The binder covered a mostly helical surface on a four helix bundle protein from the Parcubacteria group, where a patch of alanine, leucine and proline side chains lay among polar and charged residues.

Target sequence: MIKDVTDLHVYQRSMALILPMKRLVSLLPKNEYTMRDQCTKTMYRIPATIAEGWGKKHSEKEFKRFLEMALGSSDEIITHVRMVNICKFSRVKPETCDALIREYKIVSKELTNLIKKWKNFQ

Starting binder, a nanobody (VHH): QLQLVESGGGLVQAGGSLRLSCTASGSIFYGGWFRQGPGKEREFVAVILPELDSTYYVDSVKGRFTISRDNAKNTLYLQMNSLKSEDTAVYYCAARPEGDGLPYYWGKGTRVTVSS

Co-folded model of the target and the binder:
């Protein structure tokens, strides 16, 4: 039984990724304003968008729409982390970027499956 | 099919500690703990990601509970410190093998009773 958005597996995962992403951002050079800002905004947007969609779940169409938006943000942050990895910043380990990419690929897959399978109880 | 067995529950005085274990029949890709108190709905407690050792906790247990894992033993742990009477519940392990968007597999639960 799902009574709250915190019962959604993908919400739990996206929330658990906040601290590792914040740590990655903290290792970027301070003058990388755009990269720091984009990573930060996108990481927060994923769980926030899932939660907003949850508030509209009485409409199956609206919930799925918000999950698709969260999926777009999850795919976007994967690219942001890839860009971080390409830049070879001295304080950033490639292993950290690889692990984050793998975790967000799981978020994207979980969102895809949730979108596909979600049905309201009528 | 992933089989999960919780253990470590029992009776403990308020302020005490318990360590719960959840042993899986195979590799745990994603794992977490839930609980159901008397007369309440099941609620999320904690999750640990397979990489980065990243965790997320419900607010009521933050700072008191610690989730961890031992991949060699296919085991999740929940260290519960500074226990309160409101922590009295049946605690369930939930996990998934590798796979996307599938429902959690659930253990049968282990009872934790915190006496005042």
């Amino acid at each position: 039984m799902i009574k709250d958005v915190t019962d959604l597996h993908v919400y739990q995962r996206s929330m658990a990724l906040i601290l590792p992403m914040k740590r990655l951002v903290s290792l970027l050079p301070k003058n990388e304003y755009t990269m720091r800002d984009q990573c930060t905004k996108t990481m927060y947007r994923i769980p926030a968008t899932i939660a907003e969609g949850w508030g509209k779940k009485h409409s199956e169409k609206e919930f799925k729409r918000f999950l698709e938006m969260a999926l777009g943000s999850s795919d976007e942050i994967i690219t942001h982390v890839r860009m971080v990895n390409i830049c070879k910043f001295s304080r950033v380990k490639p292993e950290t970027c690889d692990a984050l990419i793998r975790e967000y690929k799981i978020v994207s897959k979980e969102l895809t499956n949730l979108i596909k399978k979600w049905k309201n109880f009528q | 099919q992933l089989q999960l067995v919780e253990s470590g529950g029992g009776l403990v005085q308020a302020g005490g500690s318990l360590r719960l274990s959840c042993t899986a029949s195979g590799s745990i890709f994603y794992g977490g703990w839930f609980r159901q108190g008397p007369g309440k709905e099941r609620e999320f407690v904690a999750v640990i990601l397979p990489e980065l050792d990243s965790t997320y906790y419900v607010d009521s247990v933050k700072g008191r509970f610690t989730i961890s894992r031992d991949n060699a033993k296919n085991t999740l742990y929940l260290q519960m410190n500074s226990l309160k009477s409101e922590d009295t519940a049946v605690y369930y392990c939930a996990a998934r093998p590798e796979g996307d968007g599938l429902p959690y597999y659930w253990g049968k639960g282990t009872r934790v009773t915190v006496s005042s």

All structures, and all judgments of whether a mutation strengthened, weakened or preserved binding, were computed rather than measured. Residues are numbered sequentially along each chain, not by an antibody scheme. Every mutation was made in the binder, and each trial was compared with the parent sequence, the best design up to that point.

## Trial 1: Ser54Asp

Binder Ser54, which rested against target Pro20, became aspartate. Predicted binding was about the same, and the parent sequence was kept. Asp54 added a salt bridge to target Arg23, but binder Tyr104 lost its hydrogen bond to target Gln12, perhaps offsetting the gain.

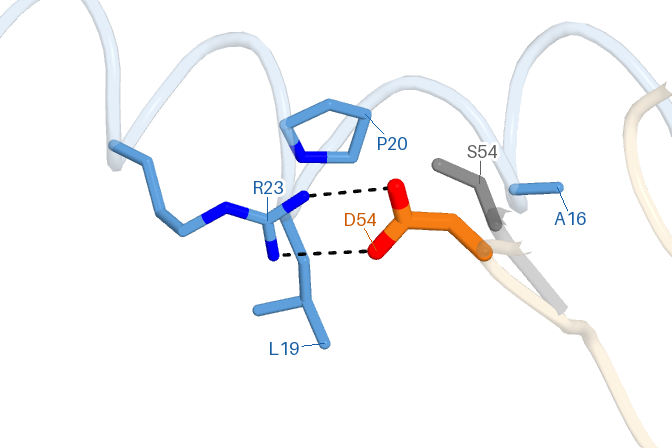
Ser54Asp, with the old side chain gray, the new one orange, and target residues, including Pro20 and Arg23, blue. Only one of the repeated predictions is pictured each time, with dashes for its possible hydrogen bonds; the text follows the consensus of the predictions, so the two can differ.

## Trial 2: Asp100Ser

Binder Asp100 touched target Lys109 and formed a backbone hydrogen bond with Asn113. Changing it to serine left expected affinity essentially unchanged, and the mutation was not adopted. Ser100 had no lasting contact, suggesting that those interactions contributed little.

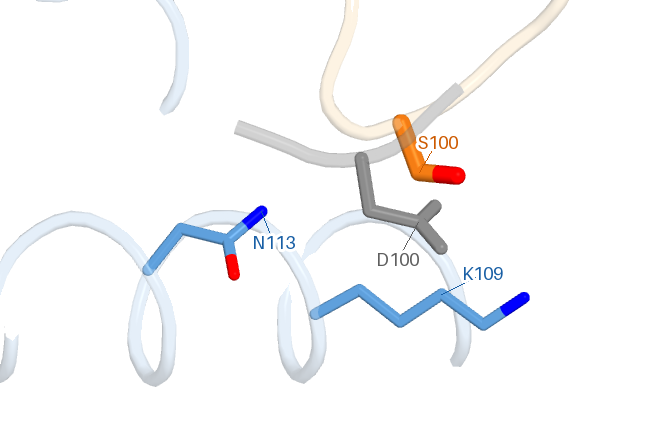
Asp100Ser beside target Lys109 and Asn113.

## Trial 3: Tyr56Thr

Threonine replaced binder Tyr56, which lay across target Met15 and Ala16. The variant was predicted to bind much more weakly. It could not be placed reliably on the target, but threonine was probably too short to cover the same surface.

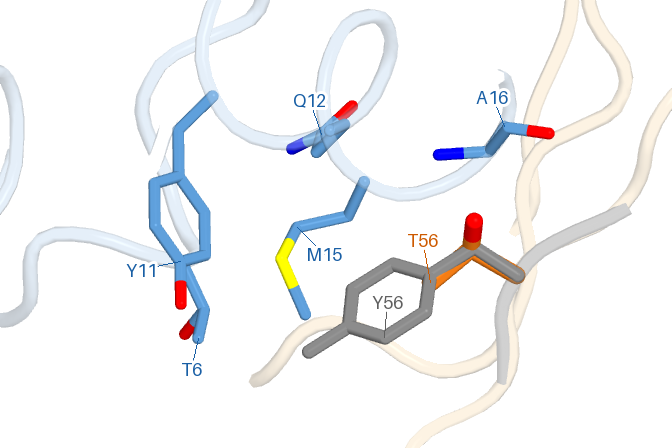
Tyr56Thr, laid onto the parent's pose, near target Gln12, Met15 and Ala16.

## Trial 4: Leu49Val

Binder Leu49, nestled among target Arg13, Ala16, Leu17 and Glu103, was shortened to valine. The mutation was computed to be unfavorable. The binding geometry was uncertain, although valine plausibly lacked the reach to fill this site.

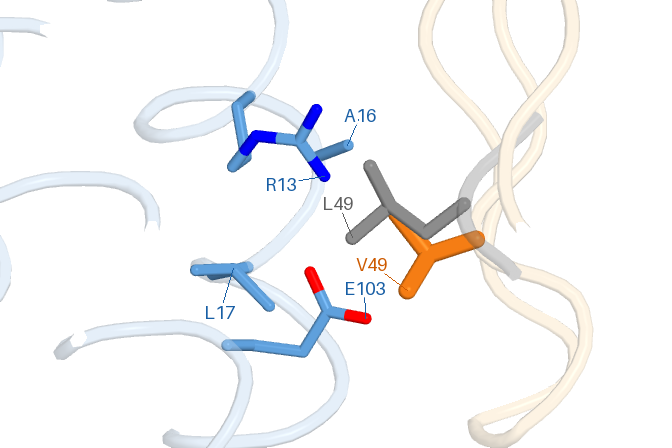
Leu49Val among target Arg13, Ala16, Leu17 and Glu103.

## Trial 5: Ser54Ile

Isoleucine took the place of binder Ser54, next to target Pro20. Predicted binding was far weaker, and no dependable arrangement of the complex emerged. A bulky, branched side chain may have crowded the target helix.

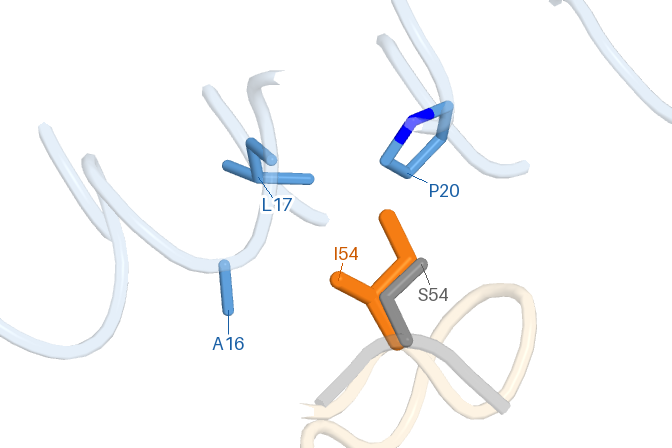
Ser54Ile, laid onto the parent's pose, near target Ala16, Leu17 and Pro20.

## Trial 6: Glu51Ser

Serine replaced binder Glu51, which contacted target Ala99, paired with Arg102 and made a backbone hydrogen bond to Glu103. The mutation was computed to be roughly neutral and was not kept. Ser51 only grazed the target, so the salt bridge seemed dispensable in this parent sequence.

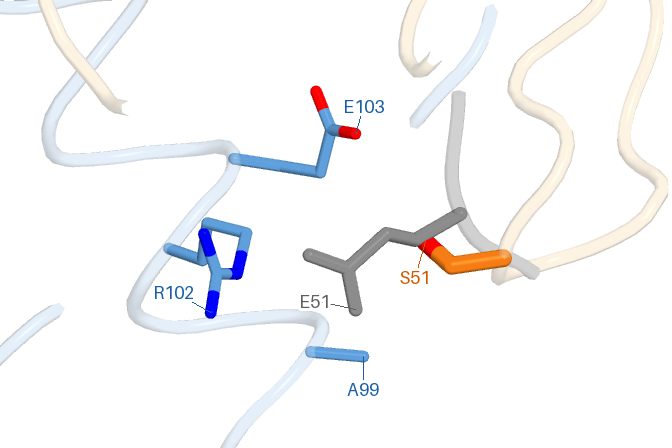
Glu51Ser beside target Ala99, Arg102 and Glu103.

## Trial 7: Ile28Thr

Binder Ile28, which had no persistent target contact, became threonine. The variant was predicted to bind more tightly and became the parent sequence. Thr28 also stayed off the target, while binder Phe29 lost contact with target Ile106 and binder Tyr104 lost its hydrogen bond to target His9. These contacts did not explain the gain.

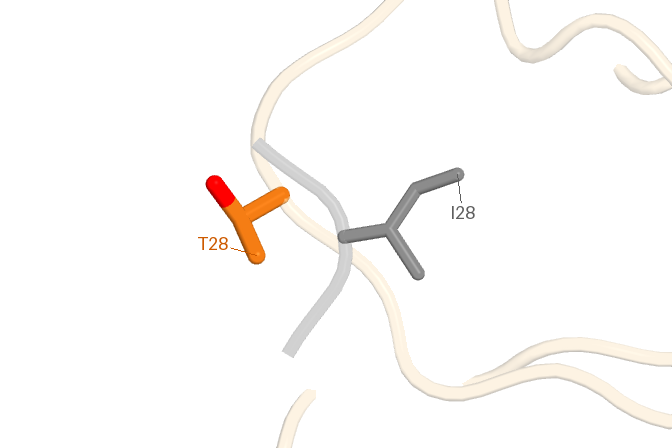
Ile28Thr, with no target residue close enough to be drawn.

## Trial 8: Ser54Ala

Binder Ser54, now lying against target Ala16, was changed to alanine. The mutation was favored by the calculation and carried forward. Ala54 kept that contact, although binder Tyr30 lost a hydrogen bond to target Gln12. A methyl group probably suited this nonpolar spot without the bulk of isoleucine.

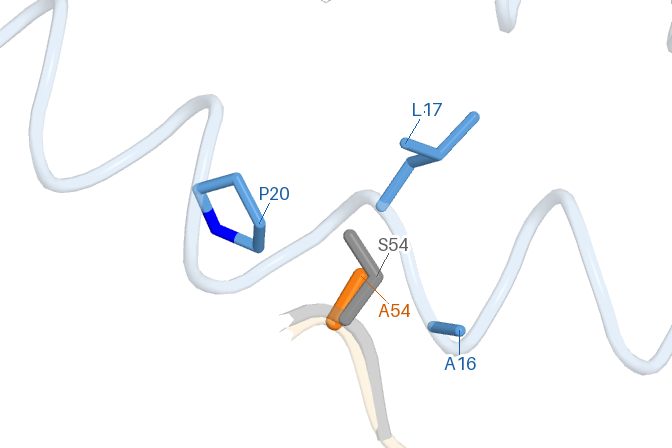
Ser54Ala facing target Ala16, Leu17 and Pro20.

## Trial 9: Gly101Pro and Tyr104Ser

Binder Gly101, without a stable contact, became proline, while Tyr104, which touched target His9 and hydrogen-bonded to Gln12, became serine. Predicted binding was stronger, and both mutations joined the parent sequence.

Pro101 made a backbone-to-backbone hydrogen bond with target His9 and settled against Asn113 and Leu114, whereas Ser104 disengaged. Binder Glu98 also engaged target Ile106 and Lys109, and binder Gly99 gained a backbone hydrogen bond to target Asn113. Proline may have stiffened the loop in a useful shape, but neither mutation was tested alone.

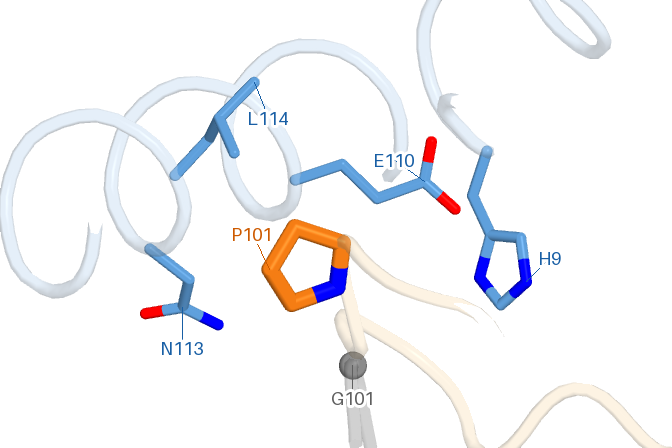
Gly101Pro, with the old binder laid onto the new pose, near target His9, Asn113 and Leu114.

## Trial 10: Pro101Ala and Leu102Tyr

Alanine replaced binder Pro101, which met target His9, Asn113 and Leu114, and tyrosine replaced Leu102, which touched target Ile2. The pair was expected to reduce affinity. Ala101 kept only the backbone bond to His9, and Tyr102 merely brushed the target. Poorer packing at either position could have been responsible.

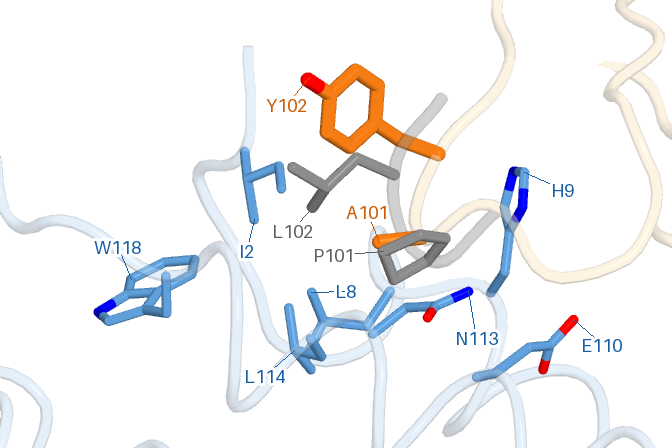
Pro101Ala and Leu102Tyr near target Ile2, His9, Asn113 and Leu114.

## Trial 11: Leu52Tyr and Gly99Trp

Binder Leu52 sat against target Pro20, Ala99 and Leu100, and Gly99 had a backbone hydrogen bond to target Asn113. With tyrosine and tryptophan in their respective places, predicted binding was much weaker. Tyr52 added a hydrogen bond to the backbone of target Thr96. Trp99 leaned on target Ile106 and Lys109, both of which binder Glu98 lost. Either large ring may have disturbed the fit despite making new contacts.

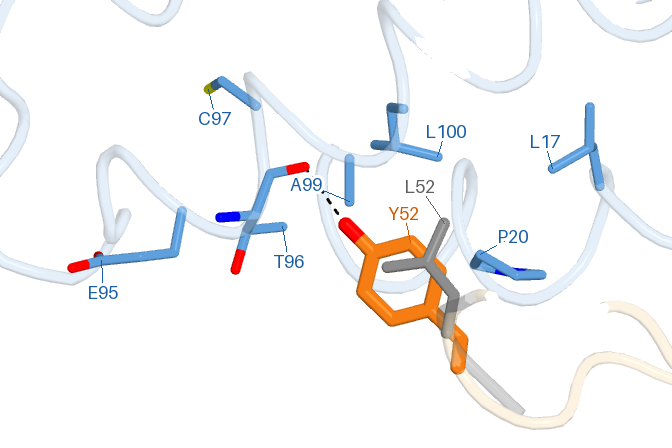
Leu52Tyr among target Pro20, Thr96, Ala99 and Leu100.

## Trial 12: Gly99Asp

Binder Gly99, with its backbone bond to target Asn113, became aspartate. The mutation was disfavored by the calculation. Asp99 kept the bond and gained a salt bridge to target Lys109, but other contacts disappeared, including that of binder Glu98 with target Ile106. The loop may have needed glycine's small size or flexibility.

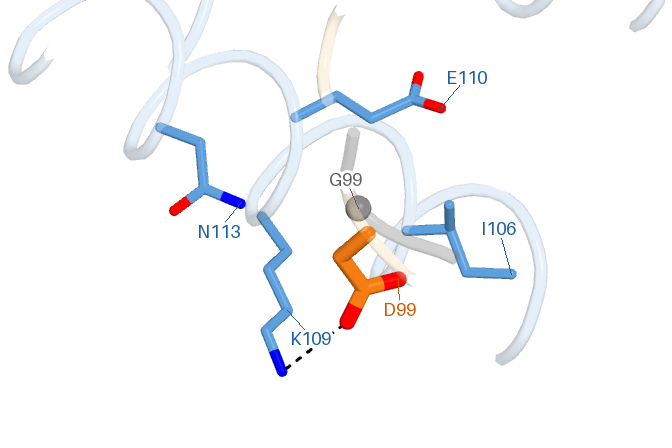
Gly99Asp near target Ile106, Lys109 and Asn113.

## Trial 13: Glu51Ser

Glu51Ser was repeated in the updated parent sequence, where the glutamate touched target Ala99 and paired with Arg102, close to the like-charged Glu103. This time the variant was predicted to bind more weakly. Ser51 again made little contact, and binder Arg96 and Glu98 lost bonds to target Gln12 and Lys109, respectively. The value of Glu51 apparently depended on the rest of the interface.

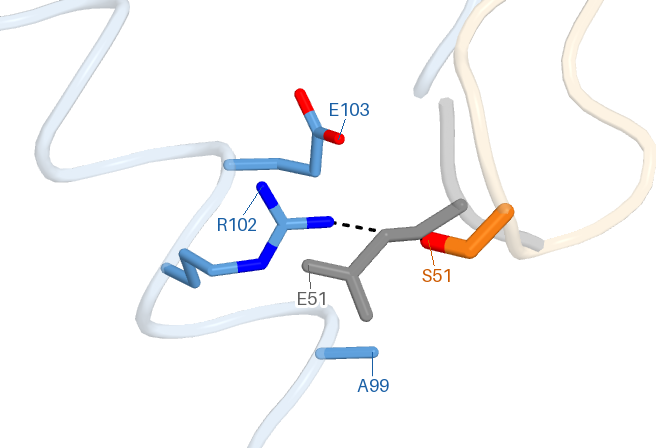
Glu51Ser with target Ala99, Arg102 and Glu103.

## Trial 14: Pro103Trp

Binder Pro103, in contact with target Ile2, became tryptophan. This was computed to be strongly unfavorable. Trp103 reached target His9 and Gln12 instead, while binder Arg96 lost its hydrogen bond to Gln12 and binder Glu41 parted from target Lys3. The large ring probably displaced better interactions.

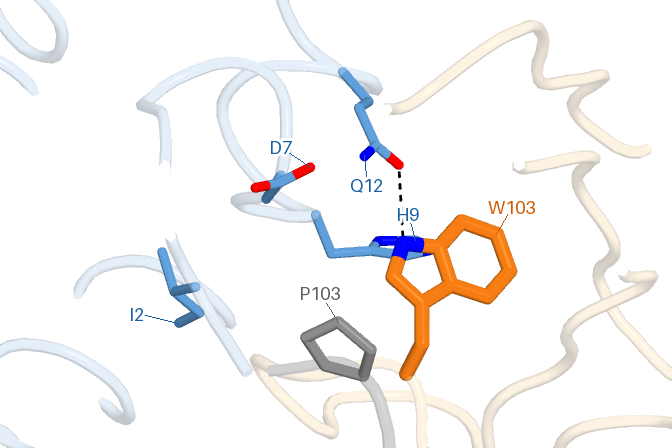
Pro103Trp near target Ile2, His9 and Gln12.

## Trial 15: Pro50Lys and Ala54Phe

Lysine replaced binder Pro50, which skimmed target Arg13 and Glu103, and phenylalanine replaced Ala54, beside target Ala16. The pair was expected to reduce affinity greatly. Lys50 hardly reached the target, while Phe54 pressed against target Leu17, Pro20 and Leu100. Crowding would agree with Ser54Ile, but losing the proline could also have mattered.

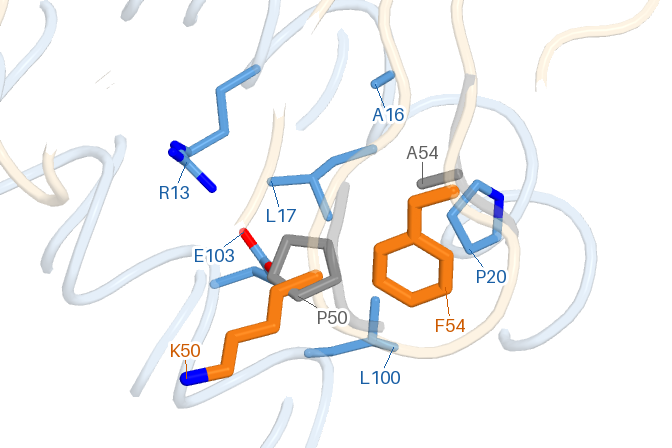
Pro50Lys and Ala54Phe near target Leu17, Pro20, Leu100 and Glu103.

## Trial 16: Leu49His and Asp100Gln

Binder Leu49, amid target Arg13, Ala16, Leu17 and Glu103, became histidine, and Asp100, now making a backbone hydrogen bond to target His9, became glutamine. Predicted binding was far weaker. Gln100 preserved its bond, but His49 contacted only Glu103, forming a hydrogen bond. Lost nonpolar packing was the likelier cause, though the mutations were not separated.

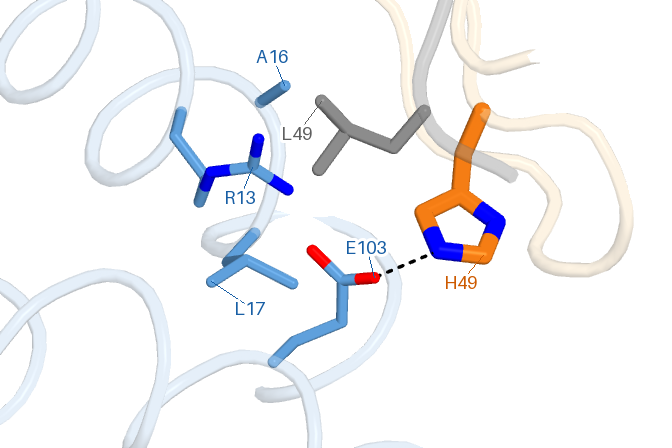
Leu49His among target Arg13, Ala16, Leu17 and Glu103.

## Trial 17: Leu49Arg

Binder Leu49, with the same neighbors, was changed to arginine. The mutation was heavily disfavored by the calculation. Arg49 formed a salt bridge with target Glu103 but lay near the positive Arg13 and abandoned Ala16 and Leu17. Together with valine and histidine, this suggested a need for both leucine's length and its nonpolar character.

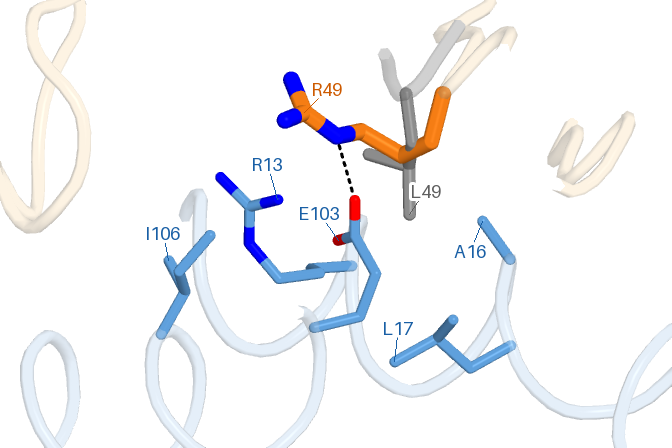
Leu49Arg near target Arg13, Ala16, Leu17 and Glu103.

## Trial 18: Glu98Gln

Binder Glu98, which lay on target Ile106 and paired with Lys109, became glutamine. The variant was predicted to bind more weakly. The similarly sized Gln98 kept the packing but lost the salt bridge, implying that the charge mattered, although binder Arg96 and Pro101 also lost contacts.

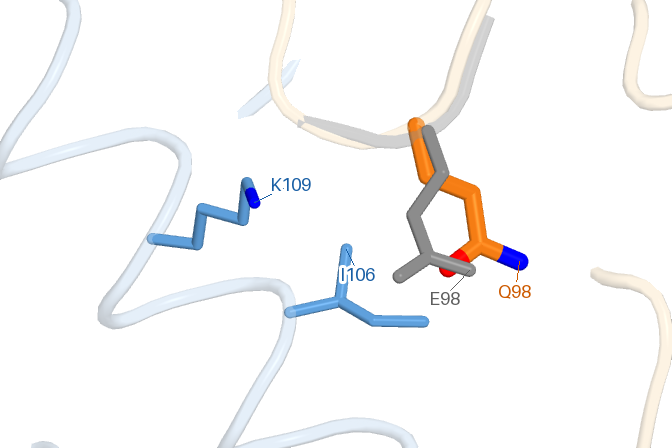
Glu98Gln beside target Ile106 and Lys109.

## Trial 19: Tyr56Arg

Arginine replaced binder Tyr56, which by now covered target Tyr11, Gln12, Met15 and Ala16. The mutation was expected to reduce affinity sharply. Arg56 hydrogen-bonded to Gln12 but lay against only Met15, and binder Glu41 and Phe44 lost target Lys3 and Thr6, respectively. Like threonine, arginine probably could not replace a broad aromatic face.

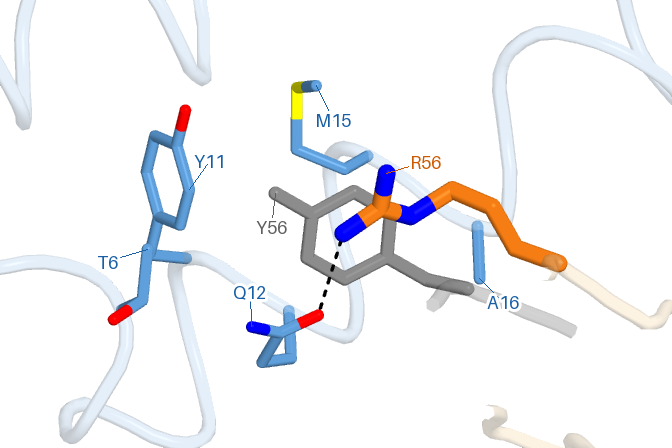
Tyr56Arg near target Tyr11, Gln12, Met15 and Ala16.

## The final design and the target's preferences

The best design arose in trial 9 and carried Ile28Thr, Ser54Ala, Gly101Pro and Tyr104Ser. It was predicted to bind much more tightly than the starting nanobody, with a confidently modelled interface.

Final sequence: QLQLVESGGGLVQAGGSLRLSCTASGSTFYGGWFRQGPGKEREFVAVILPELDATYYVDSVKGRFTISRDNAKNTLYLQMNSLKSEDTAVYYCAARPEGDPLPSYWGKGTRVTVSS

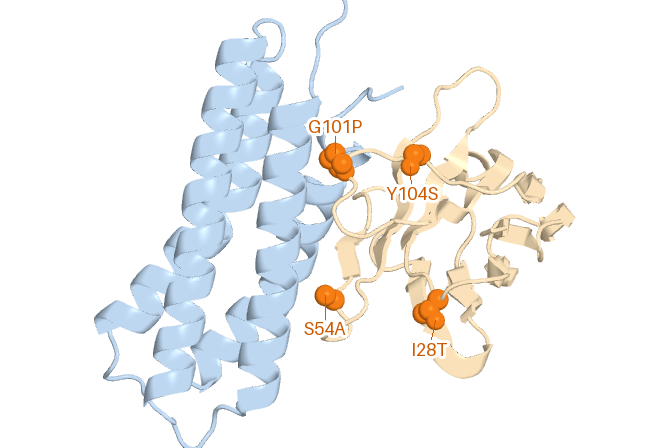
The final complex, with the target pale blue, the binder pale orange and the mutated side chains as orange spheres.

The predictions favored a closely fitted nonpolar center: binder Leu49 against target Ala16 and Leu17, Leu52 against target Pro20, Ala99 and Leu100, a small alanine at 54, and aromatic Tyr56 across target Met15 and its neighbors. Around it, they favored acidic side chains at binder positions 51 and 98, facing target Arg102 and Lys109. The preferred binder loop kept Gly99, placed Pro101 by target His9, Asn113 and Leu114, and rested Leu102 and Pro103 on target Ile2.

The calculations argued against shorter or polar residues at binder position 49, bulky hydrophobic ones at 54, loss of the ring at 56, and new large aromatic residues in the loop from 99 to 103, although some of this evidence came from paired mutations. An added salt bridge or hydrogen bond was generally not predicted to repay the loss of existing packing.